The target is an ABM domain-containing protein from Hyphomicrobiales, possibly a single domain of the full protein: MQSKVIELVSFSLKPSADPGAFLSDNAAVEAFCRGQEGFVSRRLSRDDNGGWVDCVEWESMEAAQAAAKAIGKAEGVGPWLAAIDMDGLAMRHLTVQAAL

The starting binder is a nanobody (VHH): QVQLVESGGGLVQTGDSLRLSCAASGRTDDVNGYGWFRQAPGKERELVAAIFWVGGITYYADFAKGRFTISRDNAKNMLYLRMSSLKPEDTAVYYCAASERLLYILQRSLVDYWGQGTQVTVSS

Modelled complex:
Amino acid sequence: MQSKVIELVSFSLKPSADPGAFLSDNAAVEAFCRGQEGFVSRRLSRDDNGGWVDCVEWESMEAAQAAAKAIGKAEGVGPWLAAIDMDGLAMRHLTVQAAL
Amino acid sequence: QVQLVESGGGLVQTGDSLRLSCAASGRTDDVNGYGWFRQAPGKERELVAAIFWVGGITYYADFAKGRFTISRDNAKNMLYLRMSSLKPEDTAVYYCAASERLLYILQRSLVDYWGQGTQVTVSS
């Protein structure tokens, strides 16, 4: 049994970005994730200070890595990515140790 | 499966401009991000700038903002770093880098491909 993996990305949006438009553009990323082998779940969340976290669960590290390669060619994801301020962006991969 | 060859380094004076080039070959269709890193003597290799294939999005380290510009020529498979207002502290070996996976170029340990580096020396 392979351990499940969480890909956790934290970021802010560019000052010029509209959060409503960002959420609307998110539909392309949702469609991408639903089509990827090994996708388990995703939660895109924000805090009160304009911080965002994208938390994606994959069946394996191989699945997470394959998705990270494939998303570069996914239709429609460009506008969603362009809204992100890469300054201060952090990405972590976490091996799930326990789950309910 | 991706090969990266840097050129354009050299000895320059404080205040000068310099353009670094990186020729990419091989399975370049697999690349999702390109970047420039630098390593000064006795220091760890650090990210200078990155450009992502999707959306043409760029990132710059604080020391590079306003002075350096990363760009890419897709038809020629060339990556560039234009450096202006150079300072002695910019002296380093500059490395072209590529990653197959989105965002991985932002973390040194996740870079898939490295060039051999080109020396930039900025004299007082």

The site on the target has a helical part, running from Q65 to A82, a loop that carries M86, D87 and L89, and strand residues including V9, M91 and H93. The nanobody's CDR1 faces the target lysines K69 and K73, CDR2 lies across target L81, M86 and D87, and CDR3 reaches from the helices to the strands. Residues are numbered sequentially along each chain, not by an antibody scheme. Every structure and outcome here is computed, and none is measured. Each design is made from the current lead and compared with it, beginning with the starting nanobody.

## Design 1: L103F

Binder L103, in CDR3, rests against the nonpolar target residues M86, L89 and M91. For this binder, L103F is predicted to be roughly binding-neutral. The ring keeps those contacts and also reaches target L81, but neighboring binder Y104 loses its contact with target A68 and its hydrogen bond to H93. The gain and the losses may cancel, and the lead is unchanged.

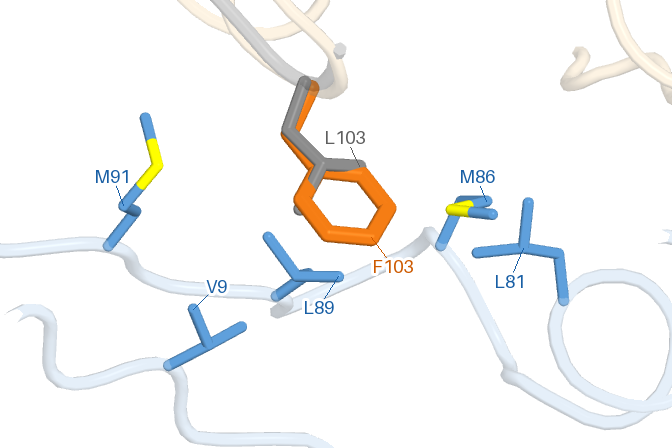
L103F is shown with the old side chain in gray, the new one in orange, and target V9, L81, M86, L89 and M91 in blue. These views use one predicted model apiece and draw its polar contacts as dashes; the text follows the consensus of the predictions, so the two can differ.

## Design 2: L110V

Binder L110, later in CDR3, only grazes target M91. L110V likely disfavors complex formation in the model and is not kept. Valine has no lasting contact with the target. Elsewhere, binder E100 settles against target K69, binder D30 loses its salt bridge to that lysine, and binder R101 loses a hydrogen bond to the target Q65 backbone. These distant changes suggest that the leucine helps to shape CDR3.

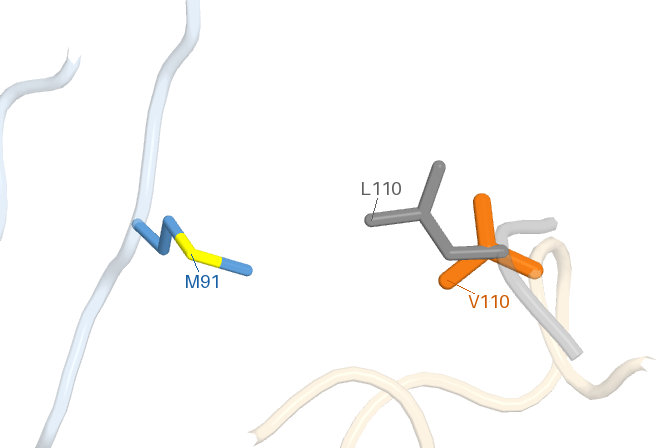
L110V is shown beside target M91.

## Design 3: L102P

Binder L102, in CDR3, touches target I71 and L81, and its backbone forms a hydrogen bond with the backbone of target A68. For the L102P variant, the predicted strength of binding shrinks sharply. Proline touches only target G72, and new hydrogen bonds from binder N32 and Y59 do not compensate. Proline has no amide hydrogen and cannot reach as far as leucine, so both the lost backbone bond and the lost nonpolar packing probably matter. The lead keeps L102.

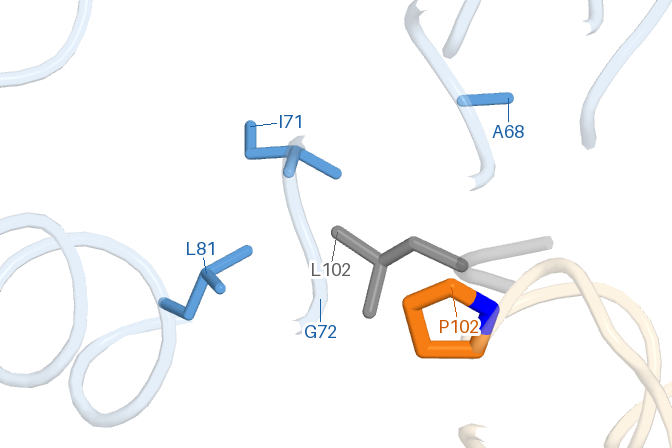
L102P is shown with target A68, I71, G72 and L81.

## Design 4: D29I

Binder D29, in CDR1, uses its backbone to form a hydrogen bond with target K73. D29I has essentially no effect on predicted binding. Isoleucine makes no persistent target contact, and the salt bridge between binder D30 and target K69 also disappears. These polar interactions seem to contribute little, perhaps because water competes well for lysine side chains. The lead stays as it is.

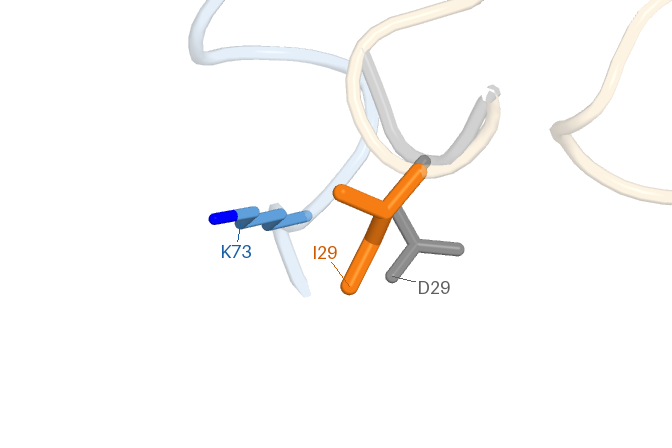
D29I is shown beside target K73.

## Design 5: W53V

Binder W53 lies in CDR2 and has no regular contact with the target. For this binder, W53V is predicted to help binding, and the variant becomes the current lead. Valine does not engage the target either, and the only other change is that binder Y104 leaves target A68. The contacts do not explain the gain, although a smaller residue might let CDR2 settle more easily.

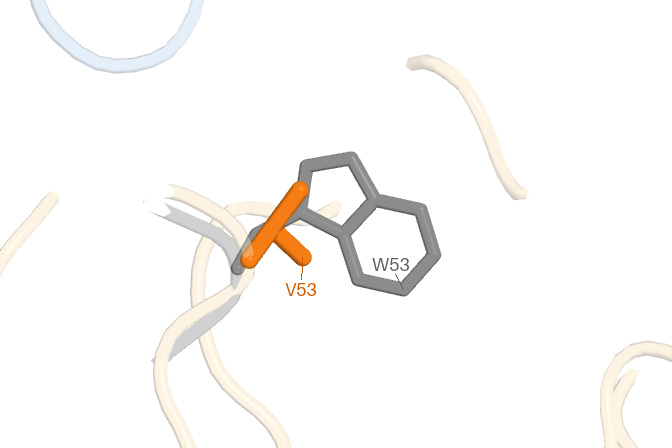
W53V is shown alone, with no target residue near enough to draw.

## Design 6: N32S

Binder N32, in CDR1, forms a hydrogen bond with the backbone of target K69. N32S is predicted to favor complex formation and joins W53V in the lead. Serine gives up that bond and sits against target G72. Binder L102 now touches G72 too, binder V54 trades target L81 for K73, and binder Y59 gains a hydrogen bond to target D87, while binder I57 leaves target M86. Glycine leaves a helix surface flat, so a small residue opposite it probably allows a closer approach.

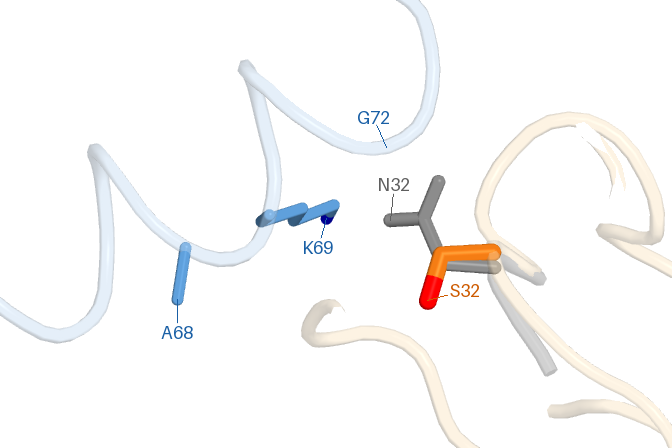
N32S is shown with target A68, K69 and G72.

## Design 7: F52Y

Binder F52, in CDR2, lies against target M86. For the F52Y variant, the computed strength of binding falls steeply, and the substitution is dropped. Tyrosine still touches M86, but binder V54 loses target K73 and binder L102 loses target G72. The only chemical difference is a hydroxyl group, which gains no hydrogen bond to the target. It may be crowded, or costly to remove from water, in these nonpolar surroundings.

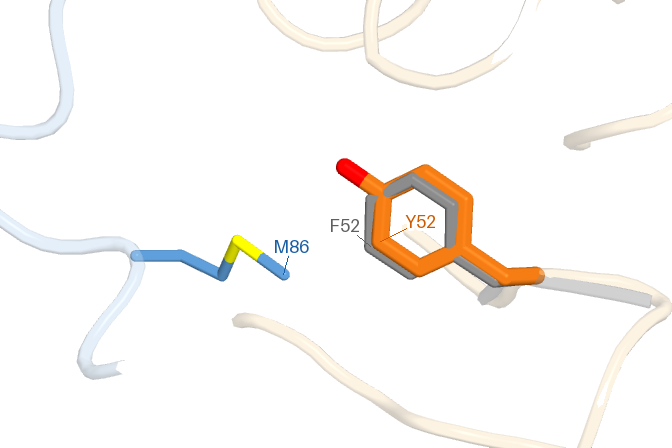
F52Y is shown beside target M86.

## Design 8: S32Q+L102P+Y104I

In the current lead, binder S32 touches target G72, binder L102 holds target A68, I71, G72 and L81, and binder Y104 covers target M91 and H93. S32Q+L102P+Y104I greatly weakens predicted binding and is set aside. The model cannot place this variant reliably, so no new contacts can be described. L102P was very damaging alone and could account for the result, which leaves the effects of the other two substitutions unknown.

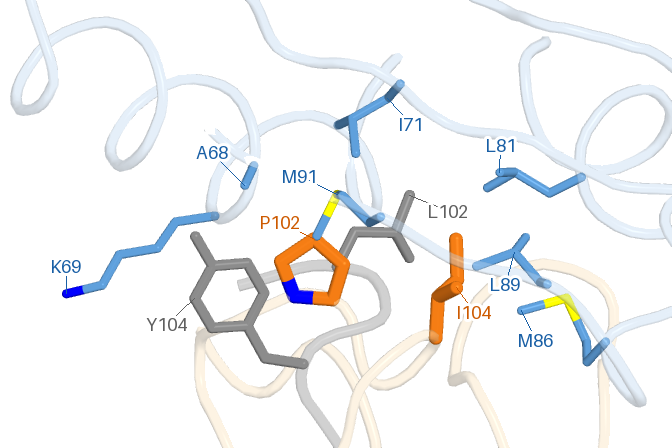
L102P and Y104I are shown with target A68, K69, I71, L81, M86, L89 and M91.

## Design 9: L102A

Binder L102 again supplies the backbone bond to target A68 and side-chain contacts with I71, G72 and L81. For this binder, L102A is predicted to hinder binding severely, and no reliable arrangement of the complex emerges. Unlike proline, alanine retains a normal backbone, so the ability to form that hydrogen bond is apparently not enough. The leucine side chain probably anchors CDR3 between the target helices, and it stays in the lead.

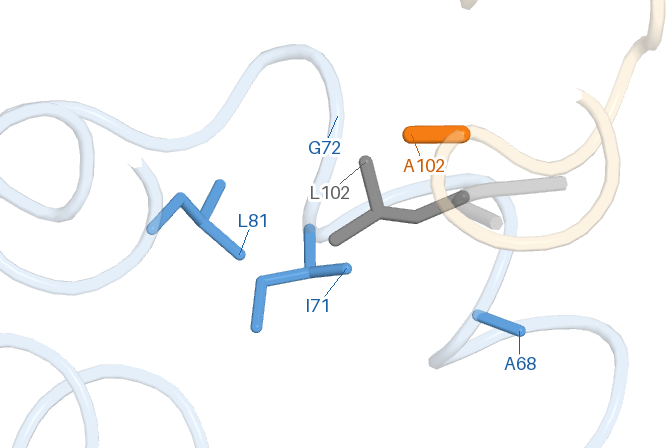
L102A is shown with target A68, I71, G72 and L81.

## Design 10: D30Q+F52G+Y59G

Binder D30 forms salt bridges with target K69 and K73. Binder F52 and Y59 both touch target M86, and Y59 also lies against target D87 and hydrogen-bonds to it. D30Q+F52G+Y59G is expected to disfavor complex formation strongly and is not carried forward. All three new residues merely brush the target, and CDR1 loses further contacts with target G72 and K73. Stripping the aromatic rings from M86 is a plausible cause, but the substitutions cannot be separated here.

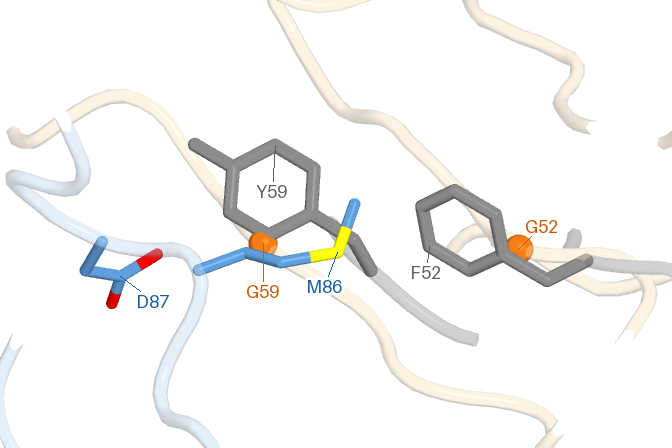
Y59G and F52G are shown with target M86 and D87.

## Design 11: Y34F+I57V+L103F

Binder Y34, in CDR1, makes no sustained target contact. Binder I57, in CDR2, touches target G78, L81 and A82, and binder L103 touches target M86, L89 and M91. For the Y34F+I57V+L103F variant, the predicted strength of binding grows, and all three substitutions enter the lead.

In the new complex, binder F34 remains clear of the target, V57 keeps target L81 and A82, and F103 adds target V9 and L81 to the leucine's partners. Binder V54 releases target K73, and binder L102 releases G72. Fuller coverage of the nonpolar patch may help, but L103F alone was neutral in the starting nanobody, so no single substitution can take the credit.

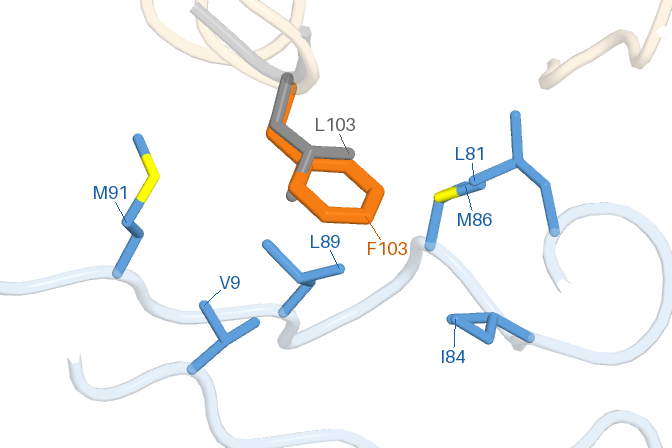
L103F is shown with target V9, L81, I84, M86, L89 and M91.

## Design 12: S32D+V54E+L102F

Binder S32 and V54 both touch target G72, and V54 also meets target V77. Binder L102 retains its hold on target A68, I71 and L81. S32D+V54E+L102F weakens predicted binding drastically, and the lead is unchanged. The model finds no dependable position for the nanobody. Two carboxylates may be poorly suited to this flat, uncharged surface, or the ring may not fit the leucine's space, but the design does not distinguish these possibilities.

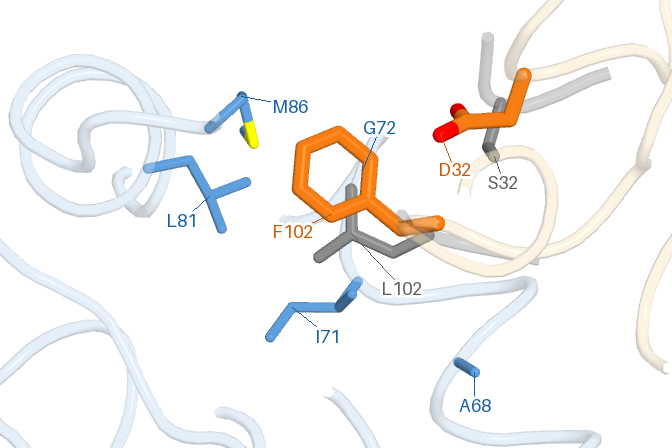
L102F and S32D are shown with target A68, I71, G72, L81 and M86.

## Design 13: Y59F

Binder Y59, in CDR2, lies across target M86 and D87 and hydrogen-bonds to D87. For this binder, Y59F is about binding-neutral in the prediction and does not replace the lead. Phenylalanine preserves the packing but loses the hydrogen bond, and the salt bridge from binder framework residue K65 to target D87 also goes. The ring therefore seems to matter more than either polar link.

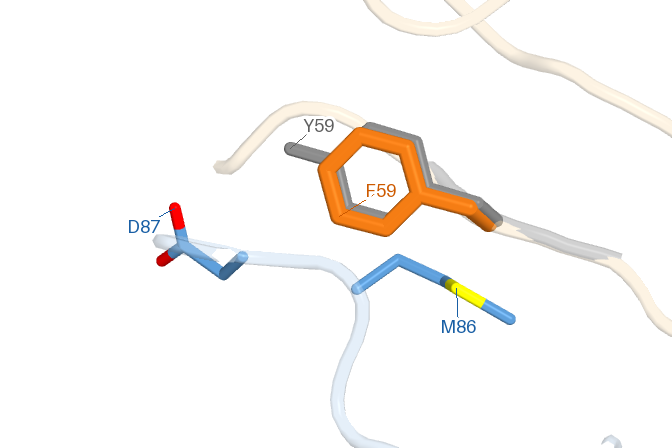
Y59F is shown with target M86 and D87.

## Design 14: E100D

Binder E100, in CDR3, forms a salt bridge with target K69. E100D likely leaves modelled complex formation unaffected, and the lead keeps glutamate. The shorter aspartate touches K69 without forming the bridge. Binder D30 also loses K69, and binder R101 leaves target Q65. As with D29I, charge pairing at this lysine appears dispensable.

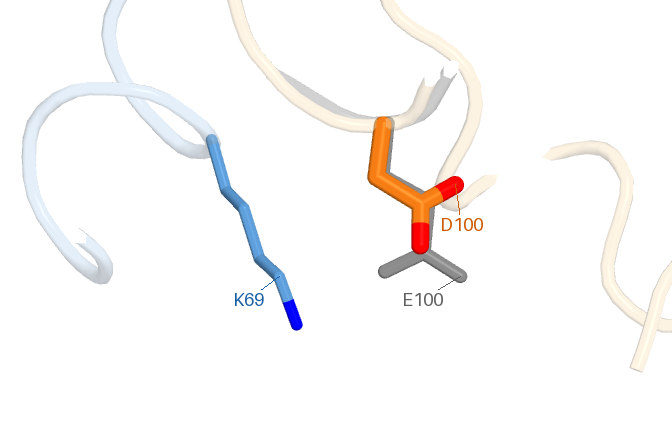
E100D is shown beside target K69.

## Design 15: G55K

Binder G55, in CDR2, is in only faint contact with target G78. For the G55K variant, the predicted strength of binding shrinks greatly, so glycine stays. Lysine finds no stable partner on the target, and the surrounding contacts shift. Binder V54 moves from target V77 toward G78 and L81, binder F52 loses L81, and binder S32 loses G72. The loop may need a backbone shape that glycine adopts easily, or it may lack room for a long side chain.

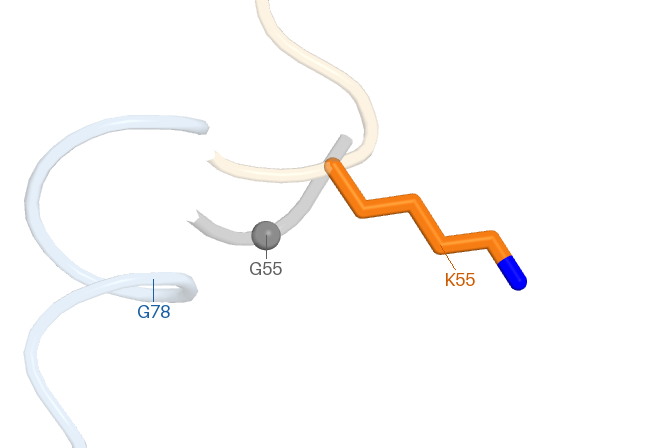
G55K is shown beside target G78.

## Design 16: S32F

Binder S32 sits against target G72. S32F weakens predicted binding and is not adopted. The ring touches target L81 as well as G72, but the hydrogen bonds from binder D29 to target K73 and from binder Y59 to target D87 are lost, as is the contact of binder L106 with target M86. Although a few contacts appear elsewhere, the bulkier residue probably shifts the nanobody out of its closer fit, consistent with the earlier gain from serine.

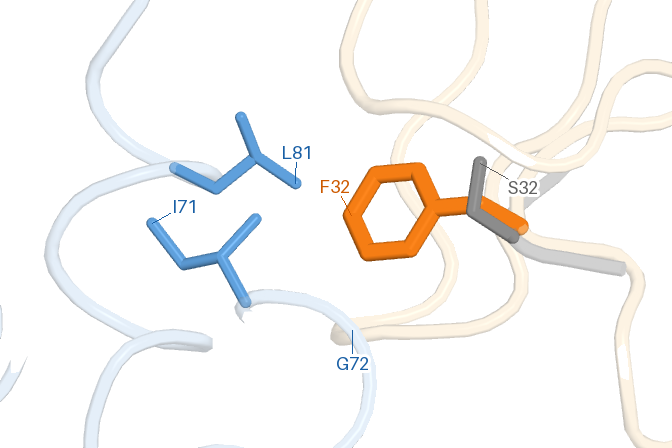
S32F is shown with target I71, G72 and L81.

## The resulting nanobody

The best design overall is design 11, which carries N32S+Y34F+W53V+I57V+L103F. Its interface is modelled with confidence, and it is predicted to bind far better than the starting nanobody.

Its sequence is: QVQLVESGGGLVQTGDSLRLSCAASGRTDDVSGFGWFRQAPGKERELVAAIFVVGGVTYYADFAKGRFTISRDNAKNMLYLRMSSLKPEDTAVYYCAASERLFYILQRSLVDYWGQGTQVTVSS

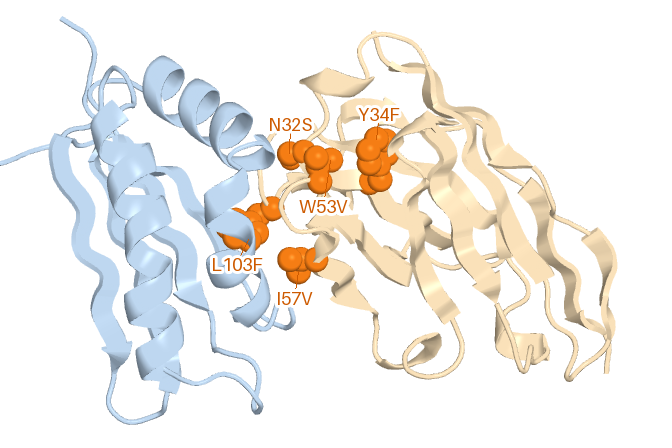
The final complex is shown with the target in pale blue, the binder in pale orange, and side chains that differ from the start as orange spheres.

## What the target asks of a binder

The predictions favor close nonpolar packing against target I71, L81, M86, L89 and M91. Binder position 102 carries the clearest requirement, a leucine that meets target I71 and L81 while its backbone pairs with A68. Position 103 accepts leucine or phenylalanine. Around target M86, the favored arrangement is phenylalanine at binder position 52 and an aromatic ring, with or without a hydroxyl, at 59.

Opposite target G72 and G78, the predictions favor small residues, namely serine at binder position 32 and glycine at 55. Residues with little or no target contact also count, with valine preferred to tryptophan at 53 and leucine to valine at 110. Individual salt bridges and hydrogen bonds to target K69, K73 and D87 can be lost at little predicted cost. The changes to avoid are proline or alanine at binder position 102, tyrosine at 52, lysine at 55 and a bulky ring at 32.